Designing a nanobody against tubulin glycylase 3B

The target is tubulin glycylase 3B (TTLL3B) from Drosophila melanogaster: LEERMAFIEDYQQTQARSLLLYVREHQPAELISENGTIFSTTLDFALGKVKKMVRHAEHYSLDDARIKPPTPAEIVENQTFMVQSTDVLKSNAKFKVSEKVMAEYARLAGLYLDQIESLRPDYRWDGSRNLWILKPGYQSRGIGIVIRSSLDDILQWTSNNQNKKYIVQKYIERPLLIYRTKFDIRQYMLLTITDTKVSIWTYRDCYLRFSSQEFTMDDLRESIHLTNNSVQKRYKNKTNRDSRLPKNNMWSLDQFKNYLRIMGAPDGSWSKTYNGFKQNLVAVVMASLDETELLQNAFELYGCDFMLDEHYNPILIEINSTPDLSPSTEITARICPMVLKDCIRVVVDLPKNPTAAT

The starting nanobody, numbered sequentially along its chain, is: EVQLVESGGGLVQAGGSLRLFCAASGFTFDSYTMAWLRQAPGKRREWVAYITRSGSTDYADSVKDRFTISRDNAKNTVSLQMNSLKPEDTAIYFCAADTGWEVVYGESPSDYNYWGQGTQVTVSS

Structure prediction before any mutation:
Amino acid sequence: LEERMAFIEDYQQTQARSLLLYVREHQPAELISENGTIFSTTLDFALGKVKKMVRHAEHYSLDDARIKPPTPAEIVENQTFMVQSTDVLKSNAKFKVSEKVMAEYARLAGLYLDQIESLRPDYRWDGSRNLWILKPGYQSRGIGIVIRSSLDDILQWTSNNQNKKYIVQKYIERPLLIYRTKFDIRQYMLLTITDTKVSIWTYRDCYLRFSSQEFTMDDLRESIHLTNNSVQKRYKNKTNRDSRLPKNNMWSLDQFKNYLRIMGAPDGSWSKTYNGFKQNLVAVVMASLDETELLQNAFELYGCDFMLDEHYNPILIEINSTPDLSPSTEITARICPMVLKDCIRVVVDLPKNPTAAT
Amino acid sequence: EVQLVESGGGLVQAGGSLRLFCAASGFTFDSYTMAWLRQAPGKRREWVAYITRSGSTDYADSVKDRFTISRDNAKNTVSLQMNSLKPEDTAIYFCAADTGWEVVYGESPSDYNYWGQGTQVTVSS
């Protein structure tokens, strides 16, 4: 129940940002009509929501934020906002305001979006469609994953399955594409625990996984949007797919570095991306440690999935505790055994270093 | 039984070239990242170059474009071609091996699991 209420709040915040993004990306004249049905109070609500998000993010380390139940009036305002904003975003409904007033709202939308995006850079990737990905918590390899936009559909889907857990994540609508095709990067992480001390390791090698079809937001099929190899191997590559992409839908790290060189990426772009992987993973692990019982002499291997933005900044998508290490391509046939062999070396061989004792 | 044995060091005039070799035994060579480090008199040991098992390389800024690291997994050797040598390249050069895992938080014994005894390179002006 508490998780349901938190998700509803996240959905409403995302809707507010989506509306402001939509307003920023259109000319004011395109958004208005004398016969418009959308009130300016819908924009006031969205701006207020984002302004509140900015204040909360600026005071993150302070324990002064208290959550109050909404009043009956606030519930009605939320419902009215959701109806009106959905009409704008999905039905191209128009505002009944002057062009001058709409231009001022667009200026404020840009200002507040710039503020929240400086504090939460990941919000730049959300787009205006308020799409969410639902993943079964006990399944992997893309099984049972769906993408939905409707709050009611998401809530109904999760309540119909009381004995199942689902992970609901915001879908990233603006990922970096290679030859117009979506990809992710599989990065391995190792946690080792010795005498209640945690060490976090990243693997220096990784690989890319591509979808079988060109990226589009007009079609939410899994063959376009789920880069998991277990999903993609059920599909044949479309004939209009760029021929420079690999037929087995995987690139090695060296192939990606060559792509970066060909595209004229600045020197050090991969190092910057990889440092971003490290920073993201350390942050997530450190945020989780307060709830973890530490067992001496333990280790855990994780498969971490990243996307990139247009500036090659990493976007952490998922950390899998049961990563698939099966050799499915020539690339995984090389990398996955090495990851395992190196785990044994870290866990068994390296703790015997006597020079660290002085 | 792990051994890394460096060779190819010596005295050379500034502007000259040397090729260092490192022969590895006692472990599965093709599973390790291999590196060269150096230590000049009175200075800390510094990283020079590495080469991963897949062949990806990187170099310290001070040697970039002059040095080339390579490996031969069939012969269990790694080499360092050093061109346009300068007197400041004078150092003992060490071969090292490491796993593919990098510590990014917490304690690690050292940057590299195994080390050779080093070979002297002296560049005269």

All structures and binding effects described here are computed predictions, not measurements.

1. Q: Binder V104, in CDR3, pairs its backbone with target I200 and rests against I200, W201, T202 and K278. Which binds more strongly, the V104W mutant or the reference (the best design so far, here the starting one)? A: Neither; they are predicted to be equivalent, and valine stays. Tryptophan keeps the backbone pairing but lies against only K278. New contacts elsewhere, including a hydrogen bond from binder K64 to target S271, may offset the lost packing.

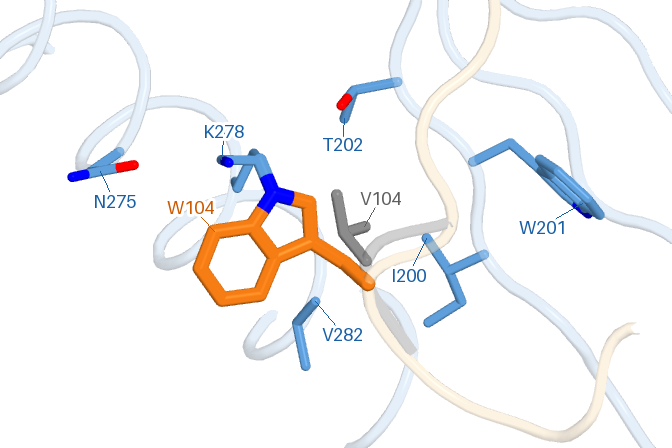
V104W near target I200, W201, T202 and K278, with the old side chain gray, the new one orange and target residues blue. In every panel, a dashed line is a polar contact in that particular model; the text follows the consensus of the predictions, so the two can differ.

2. Q: Binder T33, in CDR1, grazes target R204, while T99, in CDR3, makes a backbone hydrogen bond to R204 and lies against D342 and R345. Could T33A with T99V cost the binder some grip? A: No, the predicted grip stays as before, and neither substitution is kept. A33 has no lasting contact, and V99 only brushes target D342, R345 and V346. Neither threonine hydroxyl seems essential.

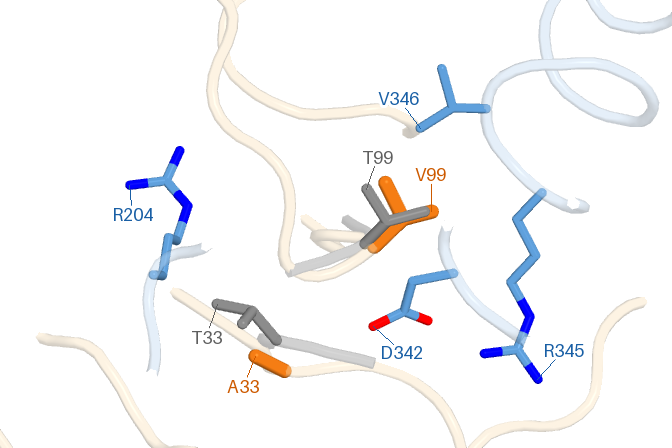
T99V and T33A with target R204, D342, R345 and V346.

3. Q: Binder V103, in CDR3, leans on target W201. In which direction does V103L shift affinity? A: Upward; predicted affinity rises slightly, and this mutant becomes the reference. Leucine leans on the same tryptophan, and binder W101 gains a backbone hydrogen bond to target R204. Both aliphatic side chains suit an aromatic neighbour, and their own contacts do not explain the small difference.

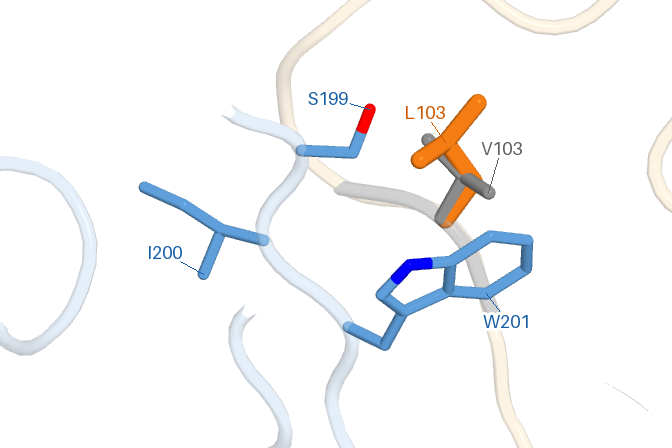
V103L beside target S199, I200 and W201.

4. Q: Binder S54, in CDR2, skims target D205, D254 and R334; framework K64 has no stable contact; and L103 sits on target W201. For the mutant combining S54R, K64R and L103V, which way does binding move, if at all? A: Upward: modelled binding improves slightly, and all three substitutions carry forward. R54 lies against target R334 despite their like charges, R64 grazes S271, and the restored V103 still meets W201. Binder D111 also gains a salt bridge to target R204, while binder T99 loses contacts. No single substitution can be given the credit.

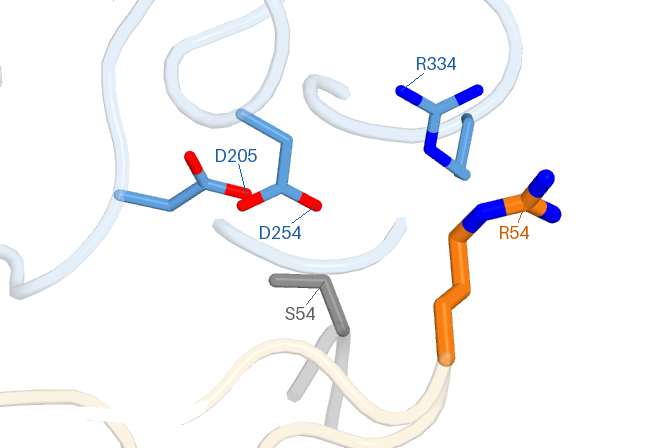
S54R among target D205, D254 and R334.

5. Q: Binder Y32, in CDR1, rests on target R345, and Y112, in CDR3, lightly touches R204, L350 and A356. Rank Y32D with Y112E against the reference: which binds more strongly? A: The reference, by a wide predicted margin, so both tyrosines stay. E112 forms a salt bridge with target R204, but D32 makes no lasting contact, binder S31 loses its hydrogen bonds to R345, and the nanobody shifts position. Acids might look like natural partners for these arginines, yet the new salt bridge apparently cannot make up for the disturbed CDR1 contacts. Either substitution could be responsible.

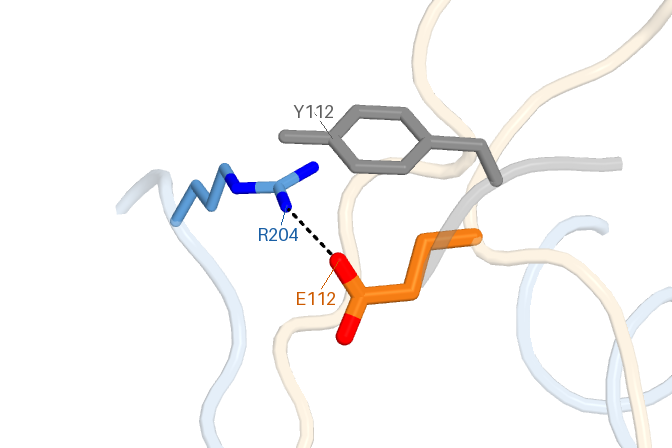
Y112E next to target R204.

6. Q: In CDR3, binder G100 pairs backbone to backbone with target R204, and binder N113 hydrogen-bonds to the backbone of target R345. Could G100I with N113W loosen the binder's hold? A: Yes, the computed hold loosens greatly, and the pair is dropped. I100 keeps the pairing and presses on target Y203, R204 and D342, while W113 covers D342, R345 and V346. However, the nanobody moves, and its S31 and Y32 lose their contacts with R345. The added bulk at one or both sites probably does not fit the earlier arrangement.

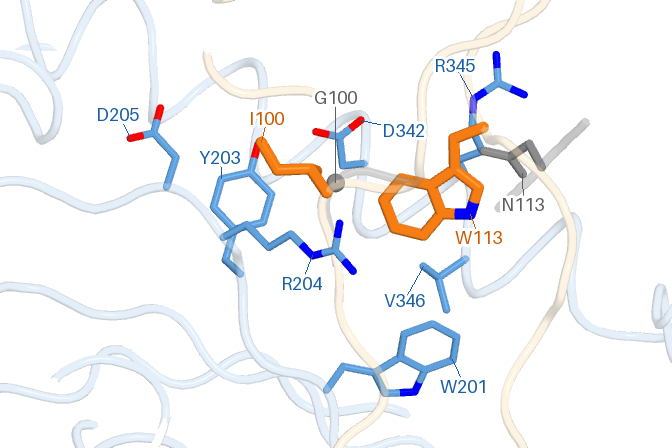
G100I and N113W with target Y203, R204, D342, R345 and V346.

7. Q: Binder R54 lies against the similarly charged target R334, and binder Y114, in CDR3, has no regular partner. Which way do R54Y and Y114H together shift affinity? A: Upward; affinity is expected to rise slightly, and both enter the reference. Y54 still lies against R334, H114 makes no stable contact, and binder W115 loses its packing on target A357. Tyrosine plausibly offers the arginine a flat face without charge repulsion, though this mutant does not separate the two substitutions.

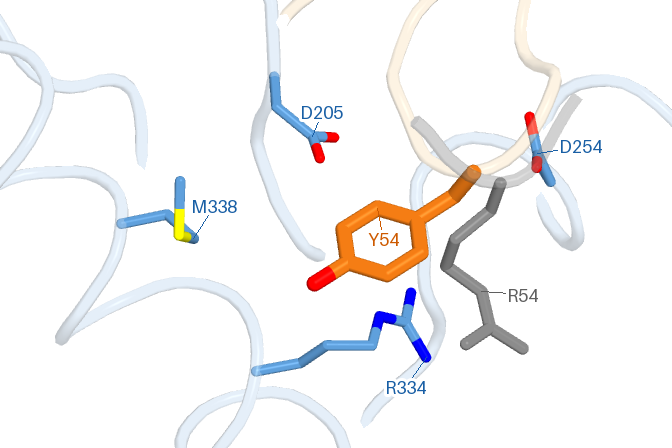
R54Y near target D205, D254, R334 and M338.

8. Q: Binder T33 makes only glancing contact with target R204. For the T33H mutant, what is the direction of any change in binding? A: Downward: predicted binding deteriorates, and threonine stays. Histidine reaches target M338 and hydrogen-bonds to D342. Elsewhere, some contacts form, but binder S31 loses its backbone hydrogen bond to target R345, and binder S56 and T57 lose their bonds to target K257. Making room for the ring may cost more than its contacts return.

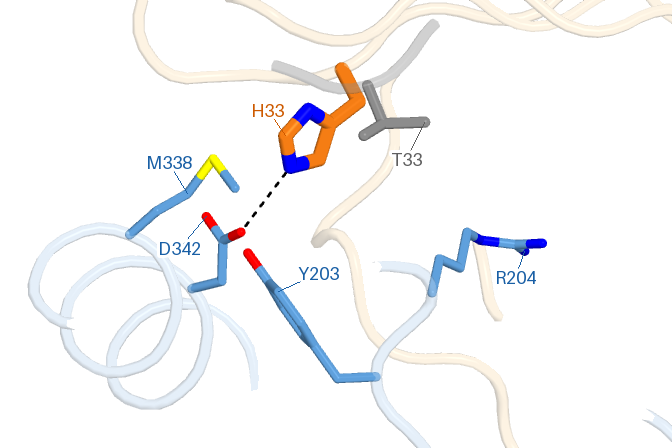
T33H with target Y203, R204, M338 and D342.

9. Q: Binder S56, in CDR2, hydrogen-bonds to target D254 and K257, while binder T33 brushes target R204. Which binds more strongly, the reference or a mutant pairing T33H with S56N? A: The reference is predicted to be slightly stronger, and it is retained. H33 again engages target M338 and D342, while N56 only grazes R334. The nanobody settles differently, losing the hydrogen bonds of S31 and the packing of Y32 with target R345. S56N seems to soften the histidine's penalty, for reasons the contacts leave unclear.

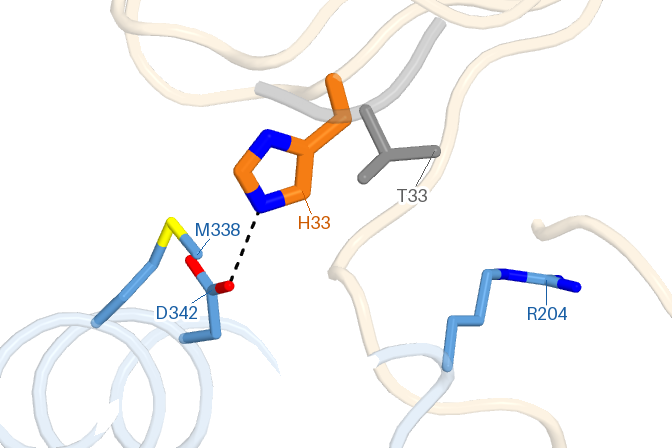
T33H with target R204, M338 and D342.

10. Q: Binder T52, in CDR2, has no persistent contact with the target. Could T52N cost the binder some grip? A: No, the modelled grip tightens, and N52 joins the reference. Asparagine itself only just reaches target D205. Nearby, binder Y54 gains contact with target M338, and binder D58 trades a hydrogen bond to target S271 for a salt bridge with K257. The benefit is probably indirect, arising from how CDR2 sits.

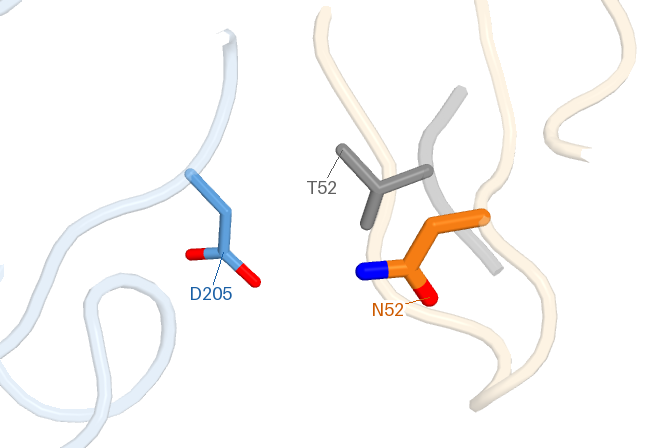
T52N beside target D205.

11. Q: Binder Y32 rests on target R345, binder N52 skims target D205, and binder H114 has no stable contact. In which direction do Y32H, N52T and H114Y together shift affinity? A: Downward; predicted affinity drops sharply, and none is kept. H32 still rests on target R345 and adds a hydrogen bond, T52 has no lasting contact, and Y114 grazes D349. Binder Y54 loses target M338, and binder D58 loses its salt bridge to K257. Undoing T52N likely explains part of the drop, but the other substitutions may contribute.

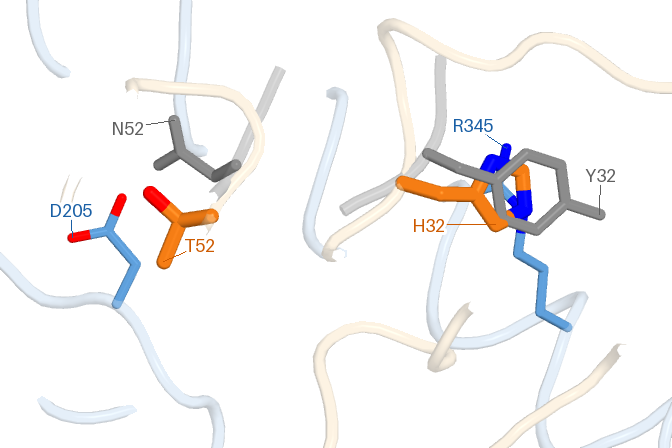
Y32H and N52T with target D205 and R345.

12. Q: Binder Y54 lies across target R334 and M338. For the Y54K mutant, which way does binding move, if at all? A: Downward: computed binding deteriorates greatly, so tyrosine stays. Lysine touches R334 but not M338, and the salt bridge from binder D58 to target K257 disappears. Positive charge beside R334 may hurt, but arginine was tolerated here earlier, so charge is unlikely to be the whole explanation. Lysine also lacks the flat group that both arginine and tyrosine can lay against R334.

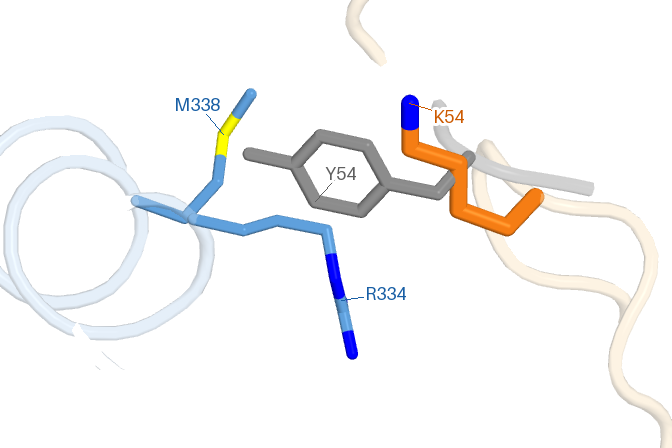
Y54K next to target R334 and M338.

13. Q: Binder S110, in CDR3, lightly touches target W201, L350, A357 and T358. Rank S110Q against the reference: which binds more strongly? A: The reference is predicted to be stronger, and serine stays. Glutamine settles against target A356, but binder T99 loses target L350, binder S108 loses target W201, and binder E107 loses its backbone hydrogen bond to S199. The longer side chain may unseat parts of CDR3, despite new contacts from framework R45.

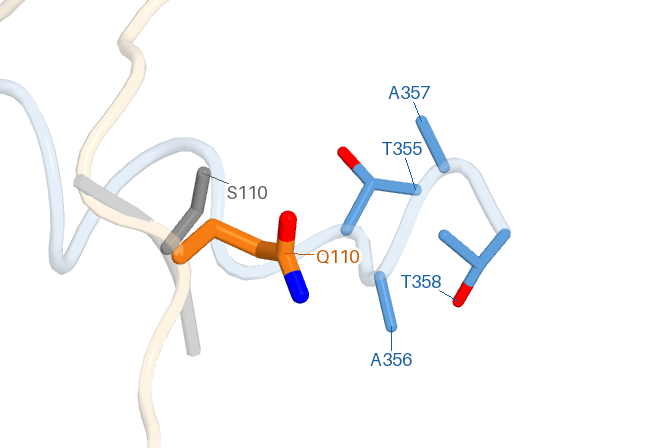
S110Q near target T355, A356, A357 and T358.

14. Q: Binder V103 still leans on target W201. Could V103L, made in the present reference, weaken the grip? A: No, the predicted grip stays about the same, and valine is retained. Leucine meets W201 just as valine does. Its slight earlier advantage does not recur, which suggests the two are nearly interchangeable here.

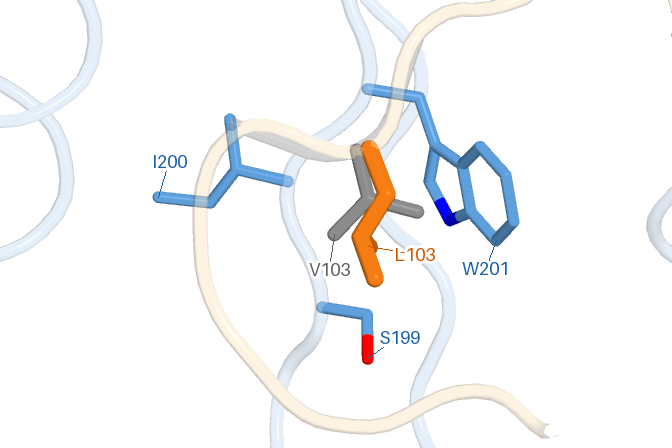
V103L with target S199, I200 and W201.

The best design overall carries T52N, S54Y, K64R and Y114H. It is predicted to bind far better than the starting nanobody, although confidence in its modelled interface is only moderate.

Its sequence is: EVQLVESGGGLVQAGGSLRLFCAASGFTFDSYTMAWLRQAPGKRREWVAYINRYGSTDYADSVRDRFTISRDNAKNTVSLQMNSLKPEDTAIYFCAADTGWEVVYGESPSDYNHWGQGTQVTVSS

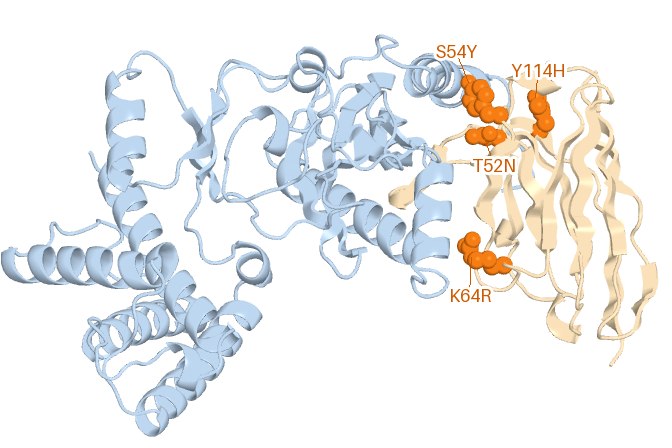
The whole final complex, with the target pale blue, the binder pale orange and the side chains that differ from the start as orange spheres.

The predictions favor a binder whose CDR3 runs along target I200 to R204, making backbone hydrogen bonds through binder G100, E102, V104 and Y105. Binder W101 fills a largely hydrophobic pocket that includes target Y188, L190, Y203, L301 and V346. The binder's acidic D98, E102 and D111 pair with target R204, and its E107 pairs with K197. W101 and these acids are never substituted, so their importance is inferred from contacts alone. Binder position 103 accepts valine or leucine against target W201.

Around this core, the predictions favor binder S31 and Y32 against target R345, asparagine at binder position 52, and tyrosine at 54 across target R334 and M338. They disfavor lysine at 54, histidine at 33 and glutamine at 110, along with the acidic pair Y32D and Y112E and the bulky pair G100I and N113W. A side chain that adds contacts of its own can still lower predicted affinity when the surrounding loops lose theirs.